Designing a nanobody against a GntR-type protein from Aerococcus

This site on an Aerococcus HTH gntR-type domain-containing protein mixes hydrophobic side chains with glutamines, glutamates and backbone polar groups, spread over strands, helices and a loop. A binder has to cover the greasy parts while giving any polar group it buries a substitute for water. All structures and binding effects here are computed predictions, and none has been measured.

Target sequence: MSKLHEQVADDLRKKIENGTYPENSLIPKELDLVKEYEVSRTTIRTAIQTLVDEGYLHRKKKAGTKVISSKIDQSFTHIIESYNDEMKRKGLDPSTQVISQVVIPADEEVADALEIKKEAPVIKLIRLRFSNGTPIVLVTTYIPYEGNEALETVNFTSQSFYHTLKTMDKEITQIKRHLEIRKADETEAALLNIAKGDPLYYFKSVARIADNTAIEYSKSTYRGDINSFSFVIKV

Starting nanobody: QVQLQESGGGLVQAGGSLRLSCKASGIVSRINLITWYRQAPGKERELVALIFTQGYPNTVDSVKGRFTISRDNVQNTVYLEMNNLKPEDTAVYYCNAILRGSPEDYWGQGTQVTVSS

This is the structural model for those sequences.
Amino acid sequence: MSKLHEQVADDLRKKIENGTYPENSLIPKELDLVKEYEVSRTTIRTAIQTLVDEGYLHRKKKAGTKVISSKIDQSFTHIIESYNDEMKRKGLDPSTQVISQVVIPADEEVADALEIKKEAPVIKLIRLRFSNGTPIVLVTTYIPYEGNEALETVNFTSQSFYHTLKTMDKEITQIKRHLEIRKADETEAALLNIAKGDPLYYFKSVARIADNTAIEYSKSTYRGDINSFSFVIKV
Amino acid sequence: QVQLQESGGGLVQAGGSLRLSCKASGIVSRINLITWYRQAPGKERELVALIFTQGYPNTVDSVKGRFTISRDNVQNTVYLEMNNLKPEDTAVYYCNAILRGSPEDYWGQGTQVTVSS
Repeated sequence: MSKLHEQVADDLRKKIENGTYPENSLIPKELDLVKEYEVSRTTIRTAIQTLVDEGYLHRKKKAGTKVISSKIDQSFTHIIESYNDEMKRKGLDPSTQVISQVVIPADEEVADALEIKKEAPVIKLIRLRFSNGTPIVLVTTYIPYEGNEALETVNFTSQSFYHTLKTMDKEITQIKRHLEIRKADETEAALLNIAKGDPLYYFKSVARIADNTAIEYSKSTYRGDINSFSFVIKV
Repeated sequence: QVQLQESGGGLVQAGGSLRLSCKASGIVSRINLITWYRQAPGKERELVALIFTQGYPNTVDSVKGRFTISRDNVQNTVYLEMNNLKPEDTAVYYCNAILRGSPEDYWGQGTQVTVSS
């Protein structure tokens, strides 16, 4: 029913997914695959190209074909862009579920981070964010309510927070992030589909707009098993 | 405002099965998330399972493979199917709803599940 190159691509994909071909390793040479699968070299090349196009493999000039890491390389620490734009730029299918979107009084931590009075109203937005149907990050966001009242009723299941801010002339120009490692509690584990105690990247971030007003304080917990973070430091 | 009514609890032998129901009434269109919790005597209330209005059912590790959460949008009811029950599953089971625009969670009155050895 399926063409030979599709059957080969399916089998290679399974070997990548089950660890027979580990991440960052090279798959066998084309001629070895021709022998293994008993198909033409053209069939093997087509199957490999299918997996390159799907993001499982990367051709290295004169060095063979490398299995790409399954972790999502998060680069939000280097550029300011919405989650949806970042995921789409990486060839991933983003989605978001809103857990909570309410106005509450700021506690001391939130008030200090946003440089507002304790008990001043803030919008608290909790989102579970997905890539290709897999939950990857749980984000709690606090926004000062004064001057941002319209955000209370925005549908953040379908609308980008950063894009919405841009339409309000409140484009974020600076983000300060603090990173820690945490272990997932029971609730985080259930939401993120991991085990209690699994490692999380925990970010606390304060975002500012052009006049240096703090517009967002966020706490993000990324699954440690499917995310990696990369930095370039130039001197 | 939302009201939640749990049902389907009872006494069952170890290895047996029960299906709990959480029927929601009131402003159900604002529900984002339904969660099942349980509380054994003298213990803290603990999360068991969750489901978003738009899907994504999940359970905690301790019951994974034995419990399944599902939703009937016509009946506005969330189910917890509990299989291969163990004495340590004995607890009062509560459903909880989180609504858009409400700072407070909504809780049902709970239903007792007792698993005998």

Numbering is sequential along each chain, with no antibody scheme. At the start, the nanobody's framework L47 and CDR2 L50 rest on the helix around target A190. Also in CDR2, F52 and Y56 bridge that helix and the strands, while N58 hydrogen-bonds to target A190 and N193. N32 in CDR1 and G101 in CDR3 bond to the strand backbone at target V98 and Q101, respectively.

The first mutant changes L to A at position 50 and G to L at position 101, and predicted affinity is far lower. No reliable complex emerges. Alanine may leave target A190 and L191 uncovered, or leucine may disturb the backbone bond to target Q101, but the effects cannot be separated.

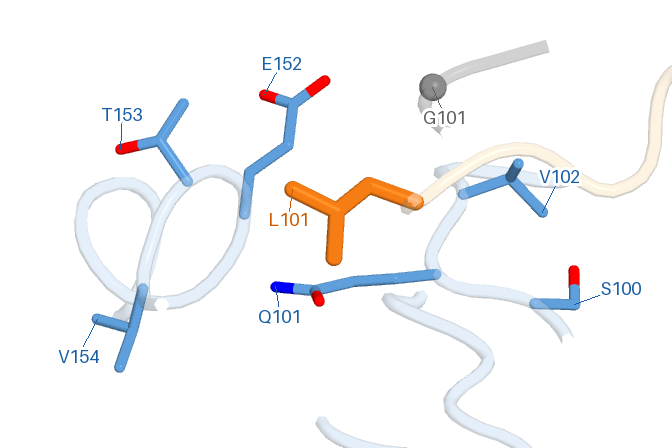
G to L at position 101, overlaid on the earlier pose, with the old residue gray, the new one orange, and target residues including Q101 and V102 blue. These views use one predicted model apiece and draw its polar contacts as dashes; some don't hold up in repeat predictions, and the text doesn't count them.

Changing L to F at position 50 and N to Q at position 58 leaves predicted affinity about the same. Phenylalanine keeps leucine's contacts with target A190 and L191. Glutamine leans on target A190 but gives up asparagine's hydrogen bonds, a loss this pairing tolerates.

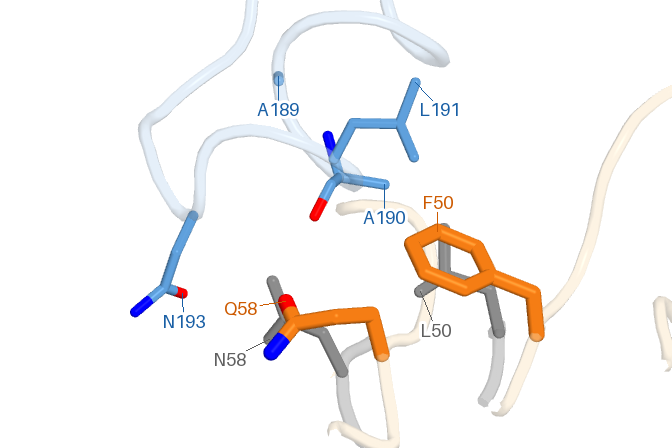
L to F at position 50 and N to Q at position 58, beside target A190, L191 and N193.

With Y to L at position 56 and G to N at position 101, the mutant is far inferior by the score. Its placement is uncertain. Tyrosine lies against target L128, F130, P135 and L191 and bonds to the L191 backbone, a job for which leucine probably lacks both the reach and the hydroxyl.

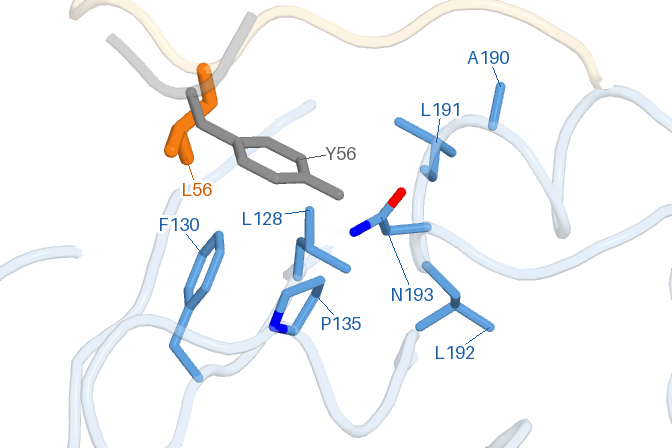
Y to L at position 56, among target L128, F130, P135 and L191.

N to T at position 32 gives far higher predicted affinity and is carried forward. The hydrogen bond moves from the backbone of target V98 to that of I99, and threonine also nestles against I99. A short side chain with both a hydroxyl and a methyl seems well suited to a strand offering polar backbone beside a hydrophobic side chain.

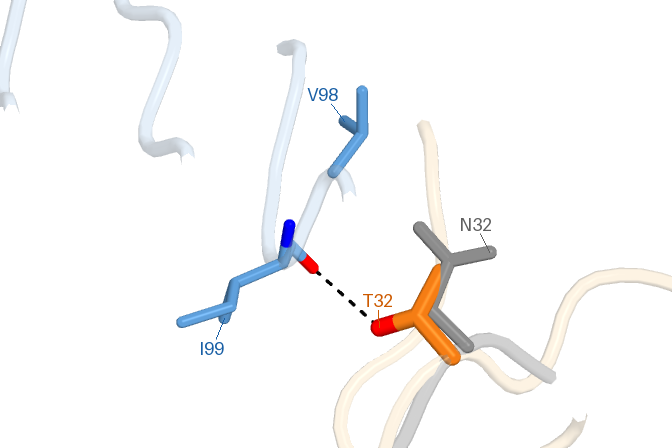
N to T at position 32, next to target V98 and I99.

Next come F to L at position 52 and Q to G at position 54. This mutant is superior by the score and becomes the best design so far. Leucine retains target Q97 and I99 while giving up L128 and L191. Where binder Q54 simply rested on target Q97, the backbones of G54 and G55 now hydrogen-bond to it. The smaller residues may together let CDR2 settle closer.

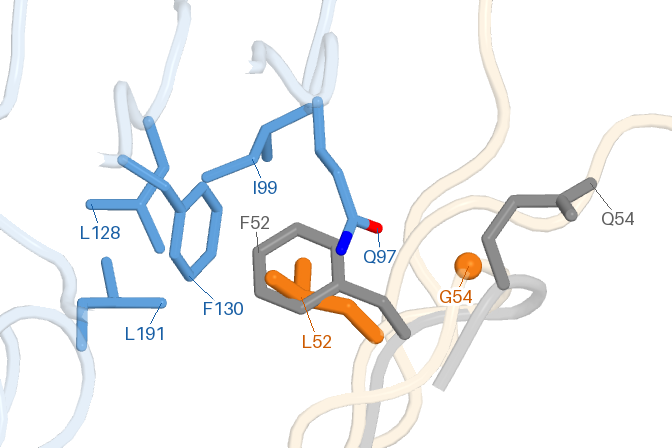
F to L at position 52 and Q to G at position 54, near target Q97, I99 and L128.

Predicted affinity holds roughly level with N to S at position 58 and S to V at position 102. Serine keeps the bond to the target A190 backbone but loses target N193, which binder K64 picks up. In CDR3, either residue at position 102 only grazes target V102.

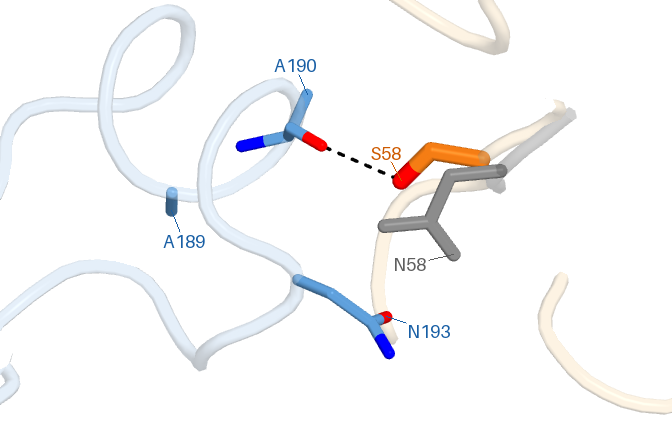
N to S at position 58, beside target A190 and N193.

Combining G to H at position 54 with Y to V at position 56 lowers predicted affinity. Histidine touches target Q97 without glycine's backbone bond. Valine reaches only target F130 and loses tyrosine's bonds to the backbones of target L191 and N193.

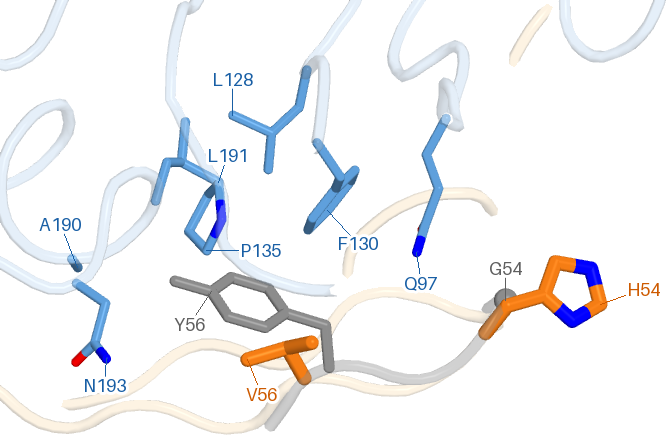
G to H at position 54 and Y to V at position 56, with target Q97, F130 and L191.

The mutant with L to Y at position 50 and L to I at position 52 is far inferior by the score. It has no dependable placement. Tyrosine might bury a hydroxyl against target A190 and L191, or isoleucine's branch near the backbone might fit poorly beside target Q97 and I99.

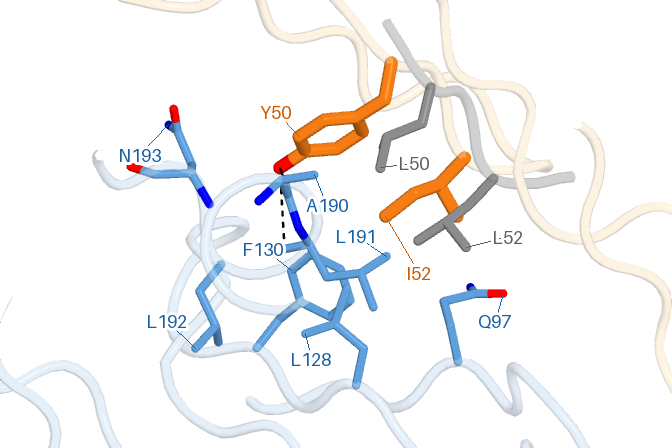
L to Y at position 50 and L to I at position 52, near target Q97, A190 and L191.

T to S at position 32 makes little difference to predicted affinity. Serine preserves both the contact with target I99 and the bond to its backbone, suggesting that the hydroxyl on a short side chain matters more than the methyl. Threonine stays.

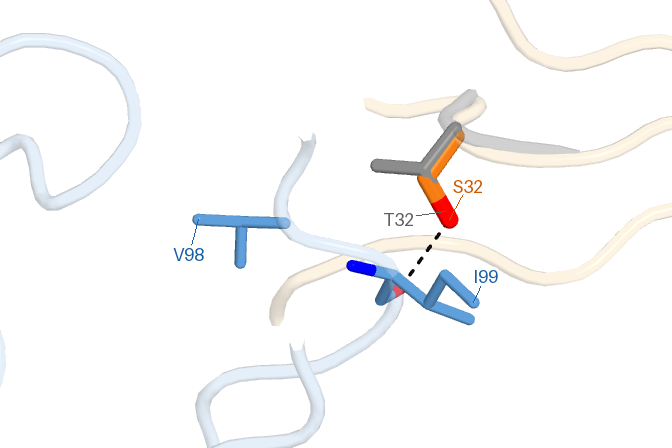
T to S at position 32, next to target V98 and I99.

R to N at position 100, in CDR3, is about even by the score. Arginine lies along target V98 and hydrogen-bonds to target Q101, whereas asparagine sits against Q101 and bonds to its backbone. The positive charge appears dispensable.

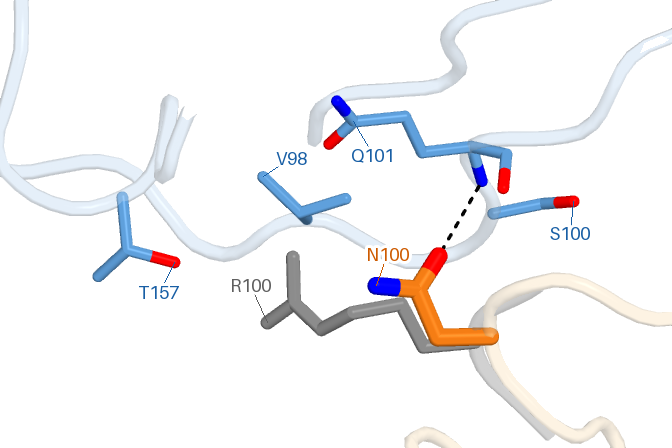
R to N at position 100, with target V98, S100 and Q101.

After L to Q at position 52 and N to S at position 58, predicted affinity is far lower. Glutamine leaves target Q97 and I99 for L128, and the CDR2 backbone bonds to Q97 disappear. Serine again loses target N193, but it was tolerated in another pairing, so suspicion falls on the polar replacement for leucine.

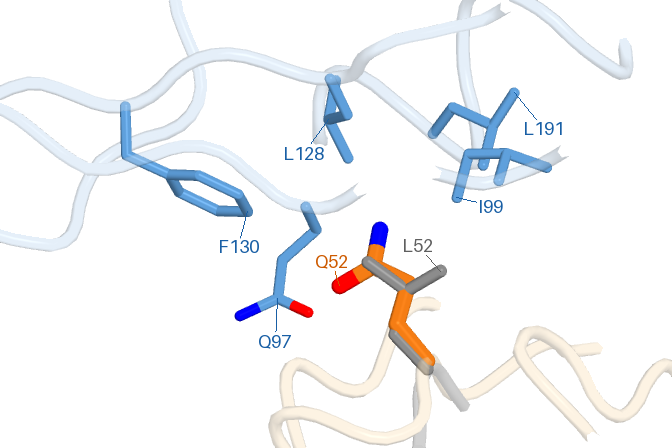
L to Q at position 52, among target Q97, I99 and L128.

On its own, Y to V at position 56 is inferior by the score. Valine again meets only target F130, abandoning the rest of the hydrophobic patch and the backbone bonds. This isolates the value of tyrosine, though it does not separate ring from hydroxyl.

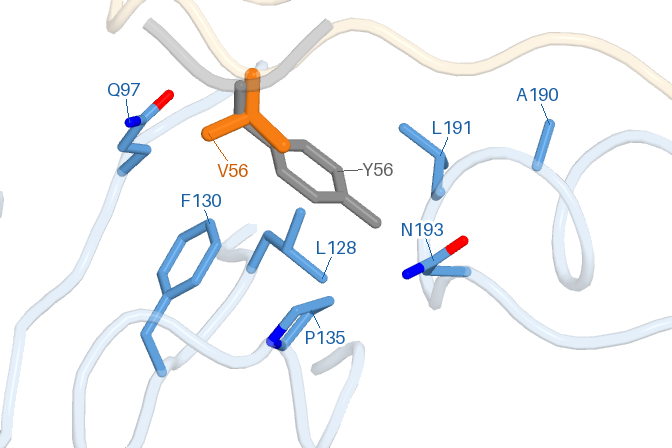
Y to V at position 56, with target L128, F130, P135 and L191.

With P to K at position 57 and G to N at position 101, predicted affinity is higher, and both mutations join the best design so far. Neither residue at CDR2 position 57 has a lasting target contact. Asparagine trades glycine's backbone bond to target Q101 for a light brush with Q101 and V102. The contacts do not explain this gain.

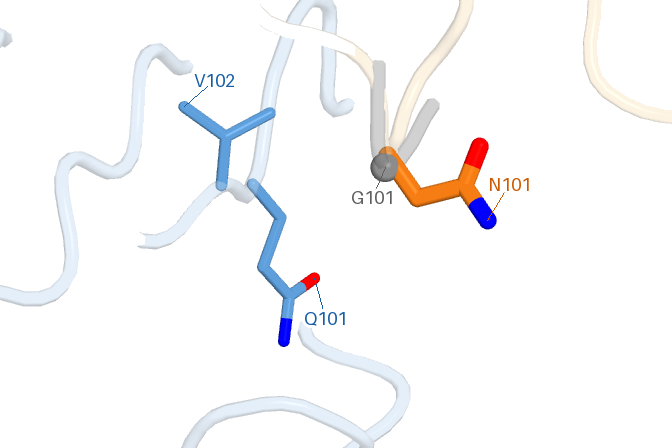
G to N at position 101, beside target Q101 and V102.

Changing L to R at position 52 and G to K at position 55 gives far lower predicted affinity. No trustworthy complex is modelled. Arginine would put a charge where leucine covers target I99, and lysine could strain the glycine-rich turn near target Q97.

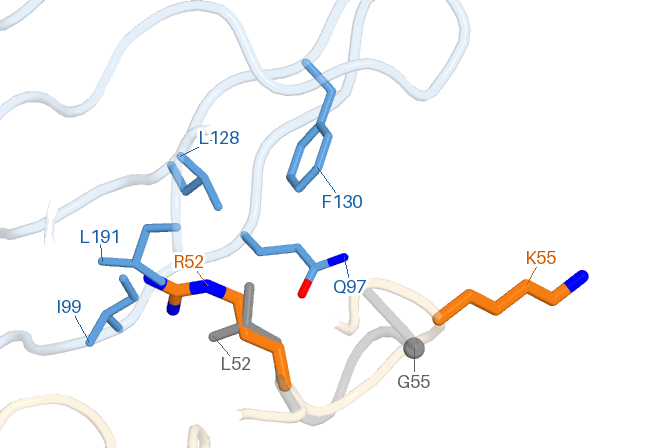
L to R at position 52 and G to K at position 55, overlaid on the earlier pose near target Q97 and I99.

T to I at position 32 with S to I at position 102 is far inferior by the score. Binder I32 still touches target I99 but has no hydroxyl for its backbone, while position 102 remains peripheral. The missing bond is the likelier cause, although binder L47 and R100 also lose contacts.

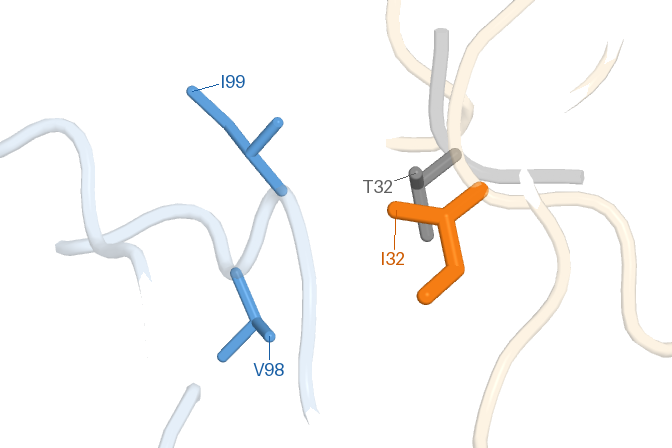
T to I at position 32, next to target V98 and I99.

Predicted affinity scarcely moves with L to A at position 99 and S to A at position 102. These CDR3 positions only skim the target strand from I99 to V102, before and after, so trimming them probably removes little.

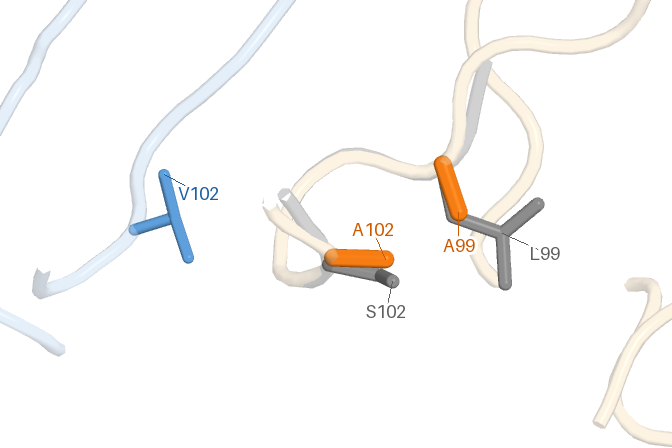
L to A at position 99 and S to A at position 102, with target V102.

L to M at position 33 and N to S at position 101 also leave predicted affinity about unchanged. In CDR1, methionine brushes target L191 as well as I99, and serine makes the same faint contacts as asparagine. Neither mutation is kept.

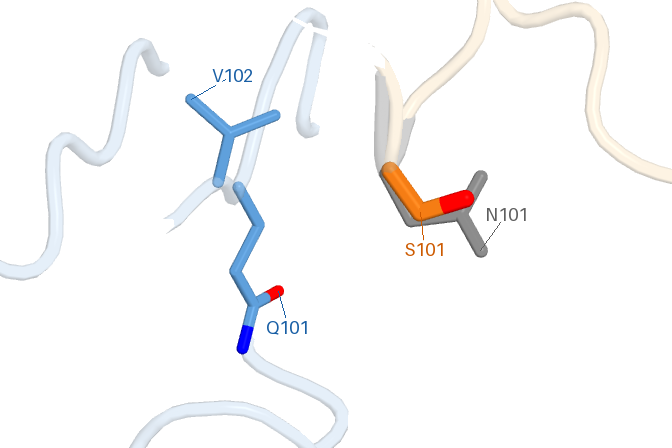
N to S at position 101, beside target Q101 and V102.

The best design overall carries T32, L52, G54, K57 and N101. Its predicted affinity is far higher than the starting nanobody's, and its interface is modelled with confidence.

Final sequence: QVQLQESGGGLVQAGGSLRLSCKASGIVSRITLITWYRQAPGKERELVALILTGGYKNTVDSVKGRFTISRDNVQNTVYLEMNNLKPEDTAVYYCNAILRNSPEDYWGQGTQVTVSS

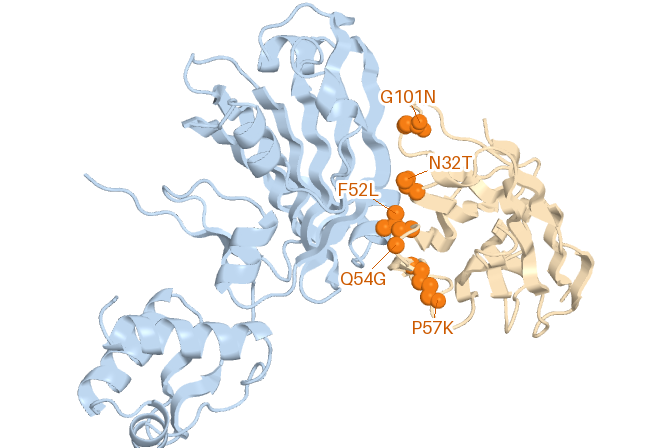
The final complex, with the target pale blue, the binder pale orange and side chains that differ from the start as orange spheres.

The predictions favor a binder that pairs hydrophobic contact with hydrogen bonds to the target's backbone. That means threonine or serine at position 32 for target I99, and tyrosine at position 56 to span target L128, F130, P135 and L191 while bonding to nearby backbone. Binder L52 and G54 are favored together against target Q97 and I99. On the helix side, binder L47 and L50 supply hydrophobic cover, with phenylalanine tolerated at position 50 in one pairing, and N58 adds polar contacts. CDR3 accepts several small or polar residues.

The predictions argue against removing the hydroxyl at position 32 or putting a smaller aliphatic residue at position 56. They also disfavor glutamine, arginine or isoleucine at position 52 and alanine or tyrosine at position 50, though those warnings rest on paired mutations.